Nanobody substitutions against a TlpA family protein disulfide reductase from Sphingobacterium sp. SGL-16

Target: MNHVRYSQILLDFWASWCGPCRKENPHVVAAYNTFKDKGFTVFGVSLDRDSQKEAWIKAIKDDGLDQWTHVSDLKFWSNEAALKYGVTGIPQNYLIDPSGKIIAKNLRGEQLHKTLEALLK

Starting nanobody, numbered sequentially along the chain: QVQLQESGGGLVQAGGSLRLSCAASGHTFSINAMGWFRQAPGKEREFVGAISFYEDRTSYADSVKDRFTISRDNAKNTVYLEMNNLKPEDTAVYYCAATDRIYYRIDREEYYDYWGQGTQVTVSS

Computed backbone of the complex, before any changes:
Amino acid sequence: MNHVRYSQILLDFWASWCGPCRKENPHVVAAYNTFKDKGFTVFGVSLDRDSQKEAWIKAIKDDGLDQWTHVSDLKFWSNEAALKYGVTGIPQNYLIDPSGKIIAKNLRGEQLHKTLEALLK
Amino acid sequence: QVQLQESGGGLVQAGGSLRLSCAASGHTFSINAMGWFRQAPGKEREFVGAISFYEDRTSYADSVKDRFTISRDNAKNTVYLEMNNLKPEDTAVYYCAATDRIYYRIDREEYYDYWGQGTQVTVSS
Repeated sequence: MNHVRYSQILLDFWASWCGPCRKENPHVVAAYNTFKDKGFTVFGVSLDRDSQKEAWIKAIKDDGLDQWTHVSDLKFWSNEAALKYGVTGIPQNYLIDPSGKIIAKNLRGEQLHKTLEALLK
Repeated sequence: QVQLQESGGGLVQAGGSLRLSCAASGHTFSINAMGWFRQAPGKEREFVGAISFYEDRTSYADSVKDRFTISRDNAKNTVYLEMNNLKPEDTAVYYCAATDRIYYRIDREEYYDYWGQGTQVTVSS
């Protein structure tokens, strides 16, 4: 069966120390599992500090996030990706289409699923 | 959903003090910062002070620094604004606000998702 590759990427800004981010992670995992075969993936950017690297790695495992790519420069609120995207608070995310265009942002909980369902078959 | 209720407003003489309270109810376990904004007649709403529940950071507008103090009661999801040495230019409707996100800056109105109805503070000369 041919895989249709929609490069729909959820750019997800979070941190291991961010309680509301940790509460959202199960919703992101559920969306990933539902839509990963329809061209959806997640790209995680963490605002953990250098002193929190082990906590960051543990949180990825504990929350079941190890199914997709995670990066961090470990610079807390000075994270370069966060600055580039204007991220001033977390959780924050951007849904990016194959052309690299941001087509939705700040998708949380049920809204994440509904948006992906509408965009992906 | 979060509901905010301000109390403690009223009429006070210049140089006097008031203590405002803002109690949060509903899904309060998700609140990560609370703050106070104010709006005088004919003016835009402006930041007064806030406290982030992450690391207990506070921030104050320059115009109220050293006269106003914000504190919180963690167990009750309540913040207080202690206002001392009040001046006529402090006359405004004071709004409590809350957010369920963690921000580094907590002095921006657009970061707050939940708002109270406001309480009037009037400082007479």

All structures and binding effects here were computed rather than measured, so they may be mistaken.

1. According to the structural model, Ser30→Tyr increased binding. The serine, in the binder's CDR1, had no stable contact, whereas tyrosine packed against target Lys23, probably because its ring could reach the lysine's aliphatic stem. Binder Arg101 also gained contact with target Ile90. This candidate became the baseline.

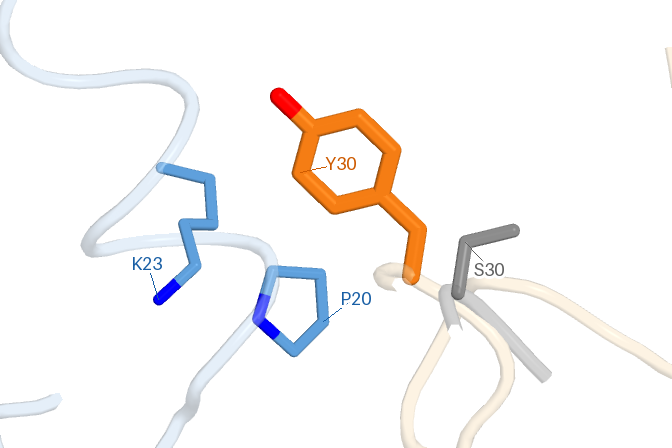
Ser30→Tyr beside target Pro20 and Lys23, with the old side chain gray, the new one orange and target residues blue. Dashes in these pictures mark polar contacts in a single prediction; the description keeps to bonds found in a majority of the models.

2. With Ile102→Leu in CDR3, predicted engagement was severely impaired, and the baseline stayed. Isoleucine had packed against target Trp17, Cys18 and Pro20 and made a backbone-to-backbone hydrogen bond with target Ile90. Leucine gave no reliable pose. Since the two are isomers, the position seemed sensitive to shape.

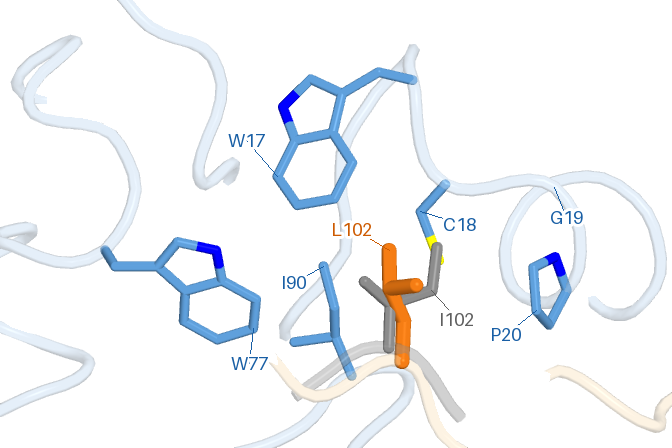
Ile102→Leu among target Trp17, Cys18, Pro20 and Ile90.

3. After Ile102→Asp/Tyr104→Phe, both in CDR3, predicted affinity was about the same, so neither was kept. Aspartate held on to target Trp17 and the Ile90 bond but lost Cys18 and Pro20. Phenylalanine still touched target Trp77 but lost tyrosine's packing and backbone bond with target Thr88. New contacts between binder Tyr30 and target Glu24 may have compensated.

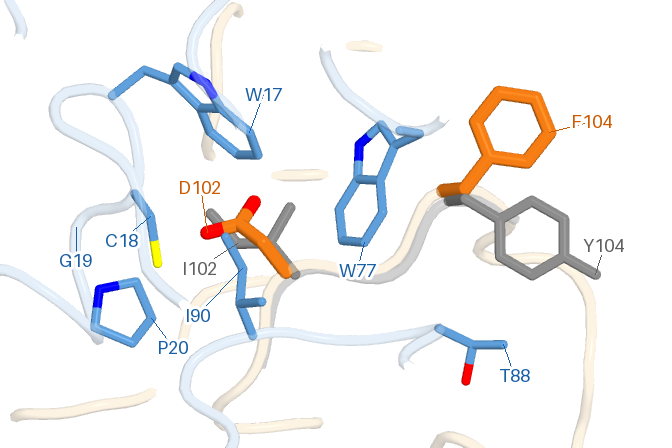
Ile102→Asp/Tyr104→Phe with target Trp17, Trp77, Thr88 and Ile90.

4. Modelled binding after Asp100→Tyr/Ile102→Met deteriorated sharply, and the pair was dropped. Aspartate, in CDR3, had formed a salt bridge with target Arg108, which tyrosine cannot do, and methionine put a longer chain where isoleucine had met target Trp17. With no dependable pose, either substitution could have been responsible.

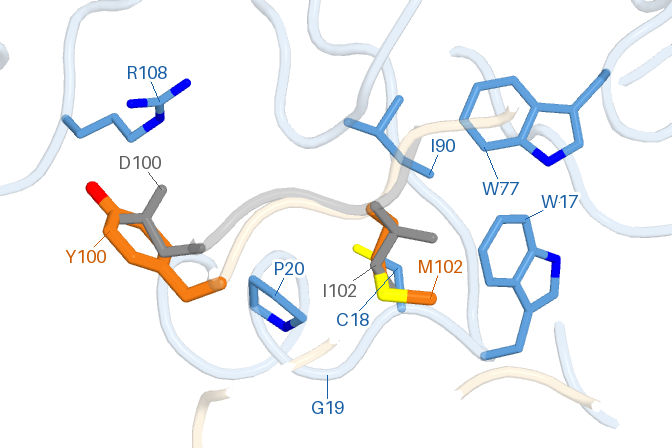
Asp100→Tyr/Ile102→Met with target Trp17, Cys18, Ile90 and Arg108.

5. The Ile102→Val variant had a predicted affinity similar to the baseline's and did not replace it. Valine lost target Cys18 but kept Trp17, Pro20 and the Ile90 backbone bond, while binder Tyr111 gained a hydrogen bond to target Thr88. Isoleucine's extra carbon appeared dispensable.

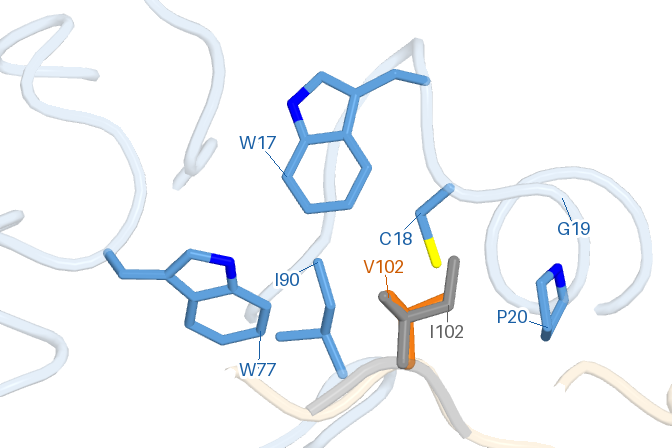
Ile102→Val near target Trp17, Cys18, Pro20 and Ile90.

6. Here Asp100→Asn lowered predicted binding drastically and was discarded. No trustworthy pose emerged. Asparagine is close to aspartate in size but neutral, which suggested that the charge pairing with target Arg108 mattered.

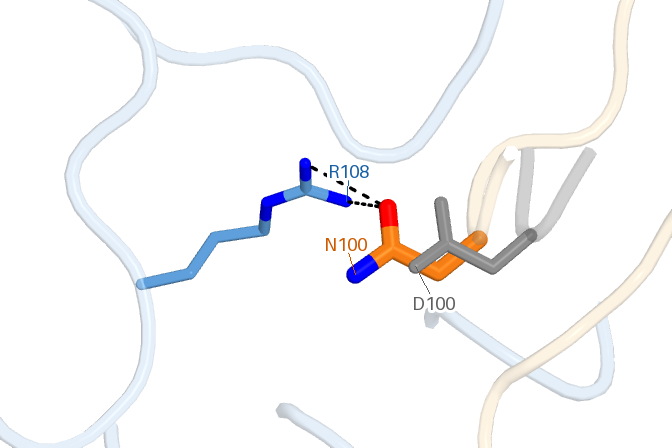
Asp100→Asn opposite target Arg108.

7. In the model, Ile102→Ser increased binding and set a new baseline. Serine kept the backbone bond to target Ile90 but none of isoleucine's packing. Binder Tyr54, in CDR2, traded target Trp17 for Gly19 and a hydrogen bond to Lys23. Binder Tyr30 bonded to target Glu24, while binder Tyr104 lost its packing on target Thr88. The smaller side chain may have let the surrounding loops settle better.

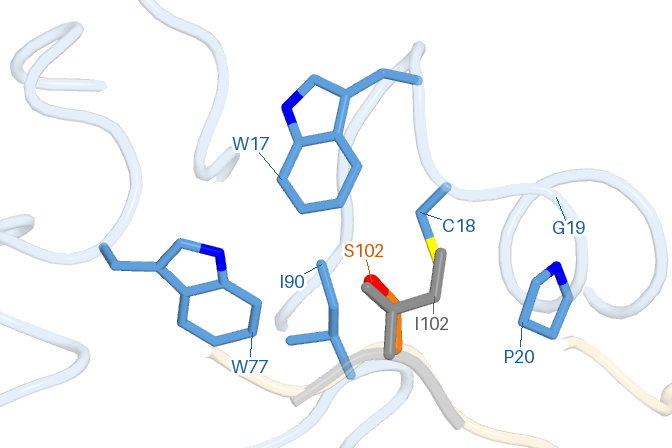
Ile102→Ser with target Trp17, Cys18, Gly19, Pro20 and Ile90.

8. With Ser102→Asp/Tyr104→Gln, engagement was expected to weaken, so the baseline held. Aspartate kept the bond to target Ile90 and added contact with Trp17 and Cys18. Glutamine still met target Trp77 but lost the Thr88 backbone bond. Binder Tyr54 returned to target Trp17 and lost its Lys23 bond. Crowding a charge against nonpolar groups may have been costly, though neither substitution was isolated.

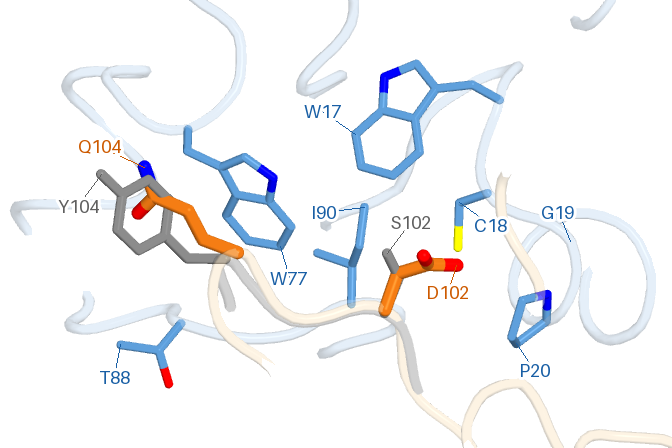
Ser102→Asp/Tyr104→Gln with target Trp17, Cys18, Trp77, Thr88 and Ile90.

9. After Asp100→Trp/Tyr104→Trp, computed affinity was far lower, and both were rejected. Binder Trp100 packed against target Pro91 and Arg108, replacing the salt bridge and a backbone hydrogen bond to Arg108. Binder Trp104 kept tyrosine's contacts and added packing on target Thr88. Binder Arg101 lost its bond to target Asn106 and no longer lay near Arg108. Extra packing apparently could not replace the polar interactions.

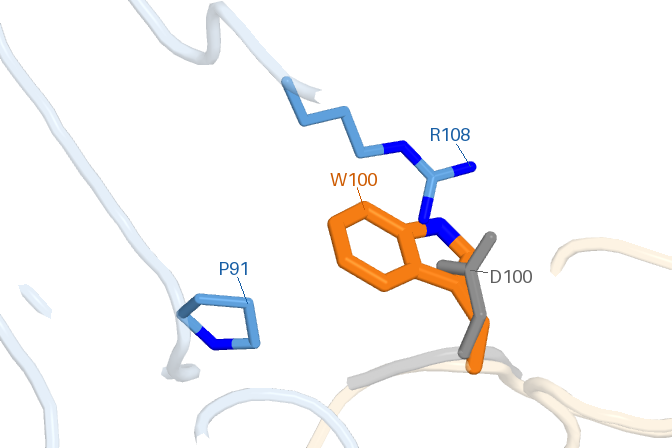
Asp100→Trp beside target Pro91 and Arg108.

10. Predicted binding after Ser102→Phe deteriorated greatly, leaving the baseline unchanged. Serine had supplied the backbone bond to target Ile90, while phenylalanine yielded no credible pose. As with leucine, there was probably too little room for bulk farther out along the side chain.

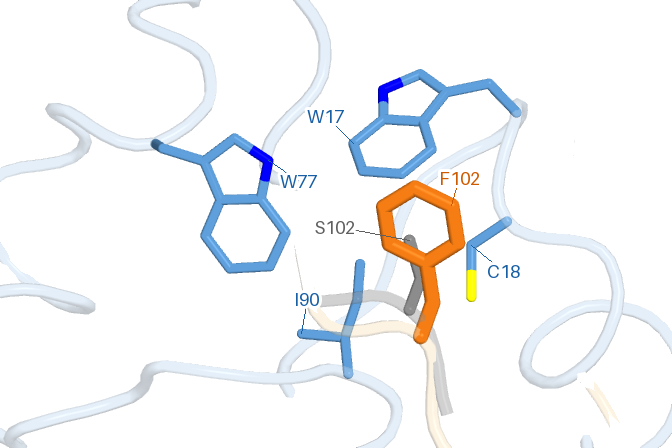
Ser102→Phe among target Trp17, Cys18, Trp77 and Ile90.

11. The Asp100→Pro/Tyr104→Asp variant had lower predicted affinity and was set aside. Proline, lacking both a charge and a backbone NH, lost the bonds to target Arg108 and only grazed it, Pro20 and Pro91. Binder Asp104 kept target Trp77 but lost the Thr88 bond. Binder Arg101 switched its hydrogen bond from target Asn106 to the Gly89 backbone. The missing salt bridge was a plausible cause.

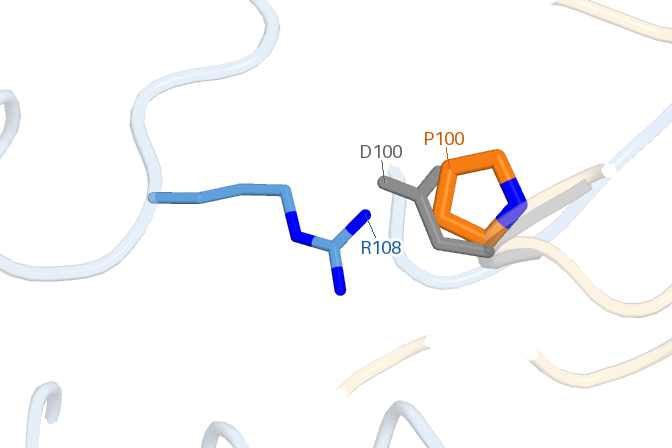
Asp100→Pro next to target Arg108.

12. Here Arg101→Gln, in CDR3, lowered modelled binding and was not kept. Arginine had packed on target Ile90 and bonded to Asn106, despite lying near the like-charged Arg108. Glutamine kept Ile90 and bonded to the target's Pro91 backbone instead. Any relief from repulsion seemed insufficient to offset the shorter reach or lost charge.

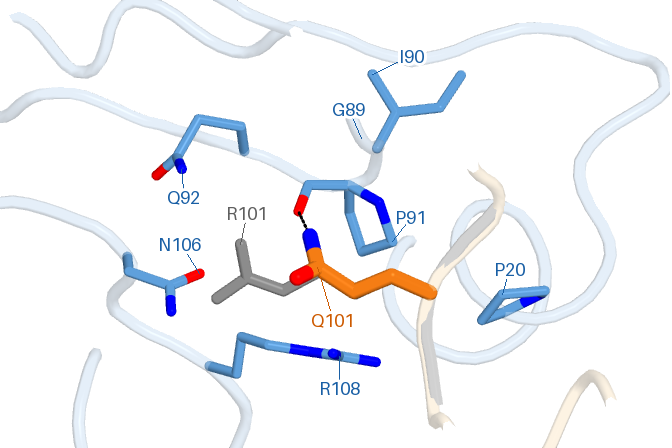
Arg101→Gln with target Ile90, Pro91, Asn106 and Arg108.

13. According to the model, Tyr54→Leu/Arg101→Val greatly decreased binding, and the baseline remained. Tyrosine had touched target Gly19 and hydrogen-bonded to Lys23, and arginine had bonded to target Asn106. Neither new side chain can hydrogen-bond, but without a convincing pose the blame could not be divided.

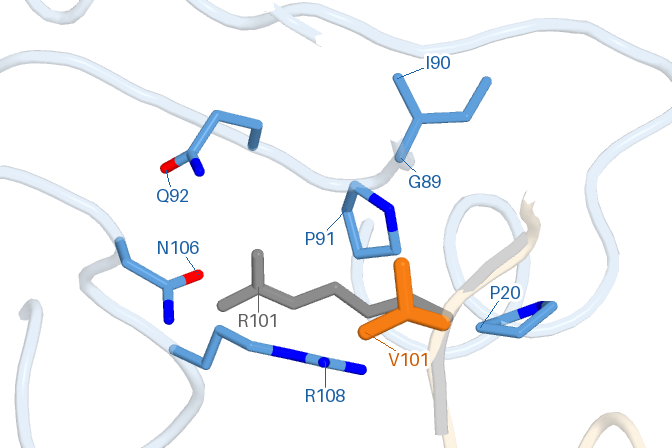
Arg101→Val near target Ile90, Pro91, Asn106 and Arg108.

14. With Glu55→Gly/Arg101→Ala, predicted engagement was badly impaired, so both were dropped. Glutamate, in CDR2, had rested against target Trp17, and arginine had reached target Ile90 and Asn106. Stripping back both side chains left no reliable pose.

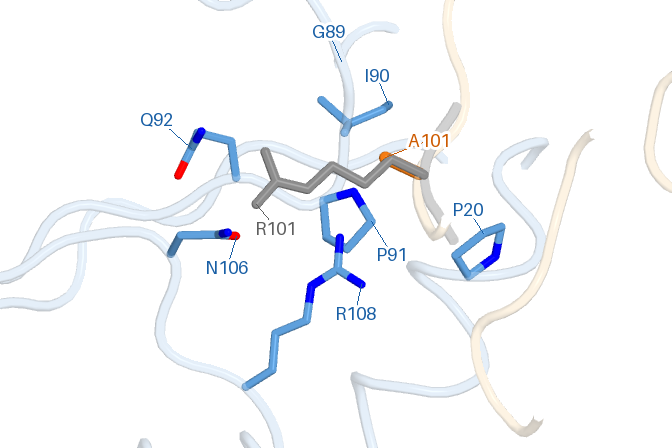
Arg101→Ala with target Gly89, Ile90, Asn106 and Arg108.

15. After Asp100→Asn/Tyr111→Glu, predicted affinity was lower, and the baseline stood. Asparagine lost both bonds to target Arg108. In CDR3, Tyr111 had only brushed target Thr88, and glutamate made no lasting contact. Binder Arg101 exchanged target Asn106 for Gln92 and the Gly89 backbone, and binder Tyr30 gained target Pro20. A pose survived this time, but neutralizing position 100 again looked costly.

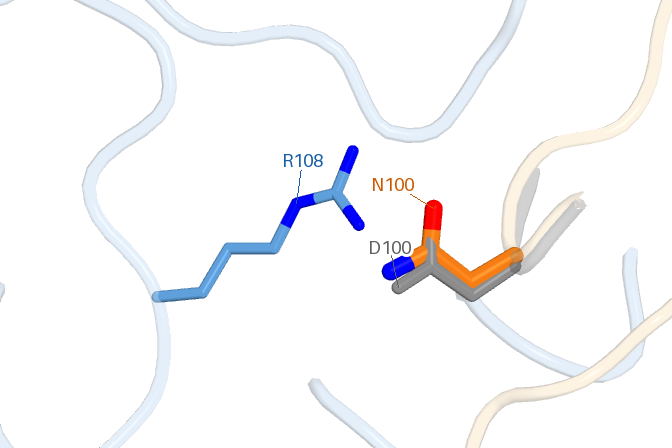
Asp100→Asn facing target Arg108.

16. Computed binding after Arg101→Ala alone deteriorated steeply, and it was discarded. Alanine lost the bond to target Asn106 and merely skimmed Pro20, Ile90 and Arg108, suggesting that this position needed length. This substitution could thus explain the drop in candidate 14, leaving the role of binder Glu55 unresolved.

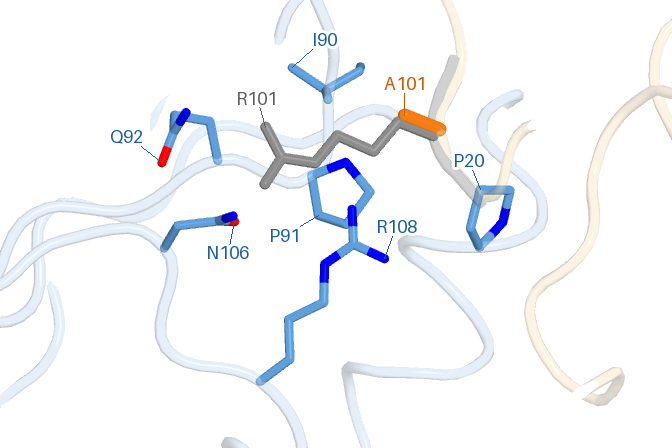
Arg101→Ala beside target Pro20, Ile90, Asn106 and Arg108.

17. The Phe29→Tyr/Tyr104→Asp variant had higher predicted affinity and became the baseline. In CDR1, tyrosine kept phenylalanine's packing and backbone hydrogen bond with target Lys23. Aspartate retained target Trp77 but lost the Thr88 bond. These contacts did not explain the gain, and neither substitution was tested alone.

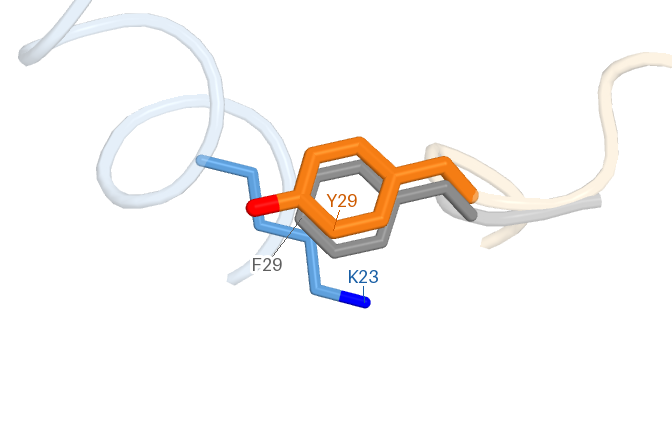
Phe29→Tyr against target Lys23.

18. Here Tyr54→Ser/Arg101→Lys raised predicted binding, and both were carried forward. Serine gave up tyrosine's packing on target Gly19 and Lys23 and its Lys23 bond, and hydrogen-bonded to the Gly19 backbone. Arginine by then only packed on target Ile90, whereas lysine also packed on Pro91 and bonded to its backbone and to Asn106. Binder Asp104 gained the backbone bond to target Thr88. Lysine's slimmer tip may have fitted better, but the credit belonged to the pair.

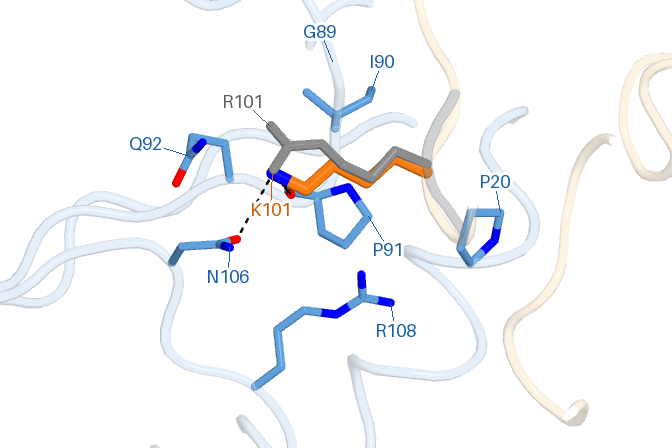
Arg101→Lys among target Ile90, Pro91, Asn106 and Arg108.

Candidate 18 was the best overall, with a confidently modelled interface and predicted binding far better than at the start. It carried Phe29→Tyr/Ser30→Tyr/Tyr54→Ser/Arg101→Lys/Ile102→Ser/Tyr104→Asp.

Final sequence: QVQLQESGGGLVQAGGSLRLSCAASGHTYYINAMGWFRQAPGKEREFVGAISFSEDRTSYADSVKDRFTISRDNAKNTVYLEMNNLKPEDTAVYYCAATDKSYDRIDREEYYDYWGQGTQVTVSS

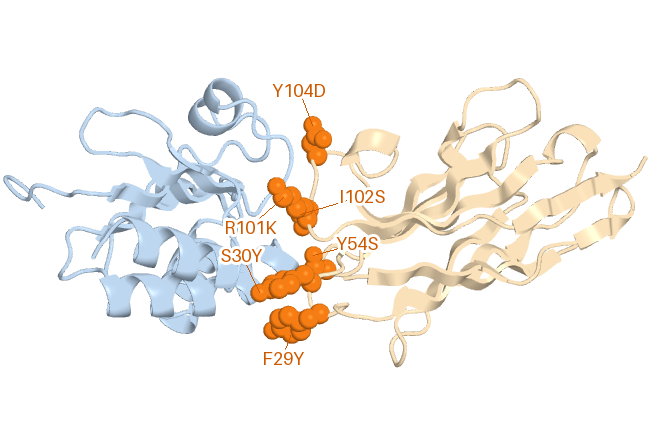
The final complex, with the target pale blue, the binder pale orange and side chains that differ from the start as orange spheres.

The predictions favored an interface centered on binder positions 100 to 104. Position 100 did best as aspartate, paired with target Arg108. Position 101 suited a long, positive hydrogen-bond donor reaching target Ile90, Pro91 and Asn106. Position 102 did best as a small serine, its backbone bonded to target Ile90. Position 104 touched target Trp77 with varied side chains and did not need a ring.

Around that core, the predictions favored tyrosine at binder position 30, contacting target Lys23, Glu24 and His27. Tyr29 on target Lys23 and Ser54 on target Gly19 were supported only as parts of pairs. Binder Asn32 on target Pro20, Glu55 on Trp17, and Tyr103 on Thr88 and Gly89 completed the interface but were never varied alone. The clearest things to avoid, by these predictions, were removing the charge at 100, putting a shorter neutral residue at 101, and placing leucine or phenylalanine at 102.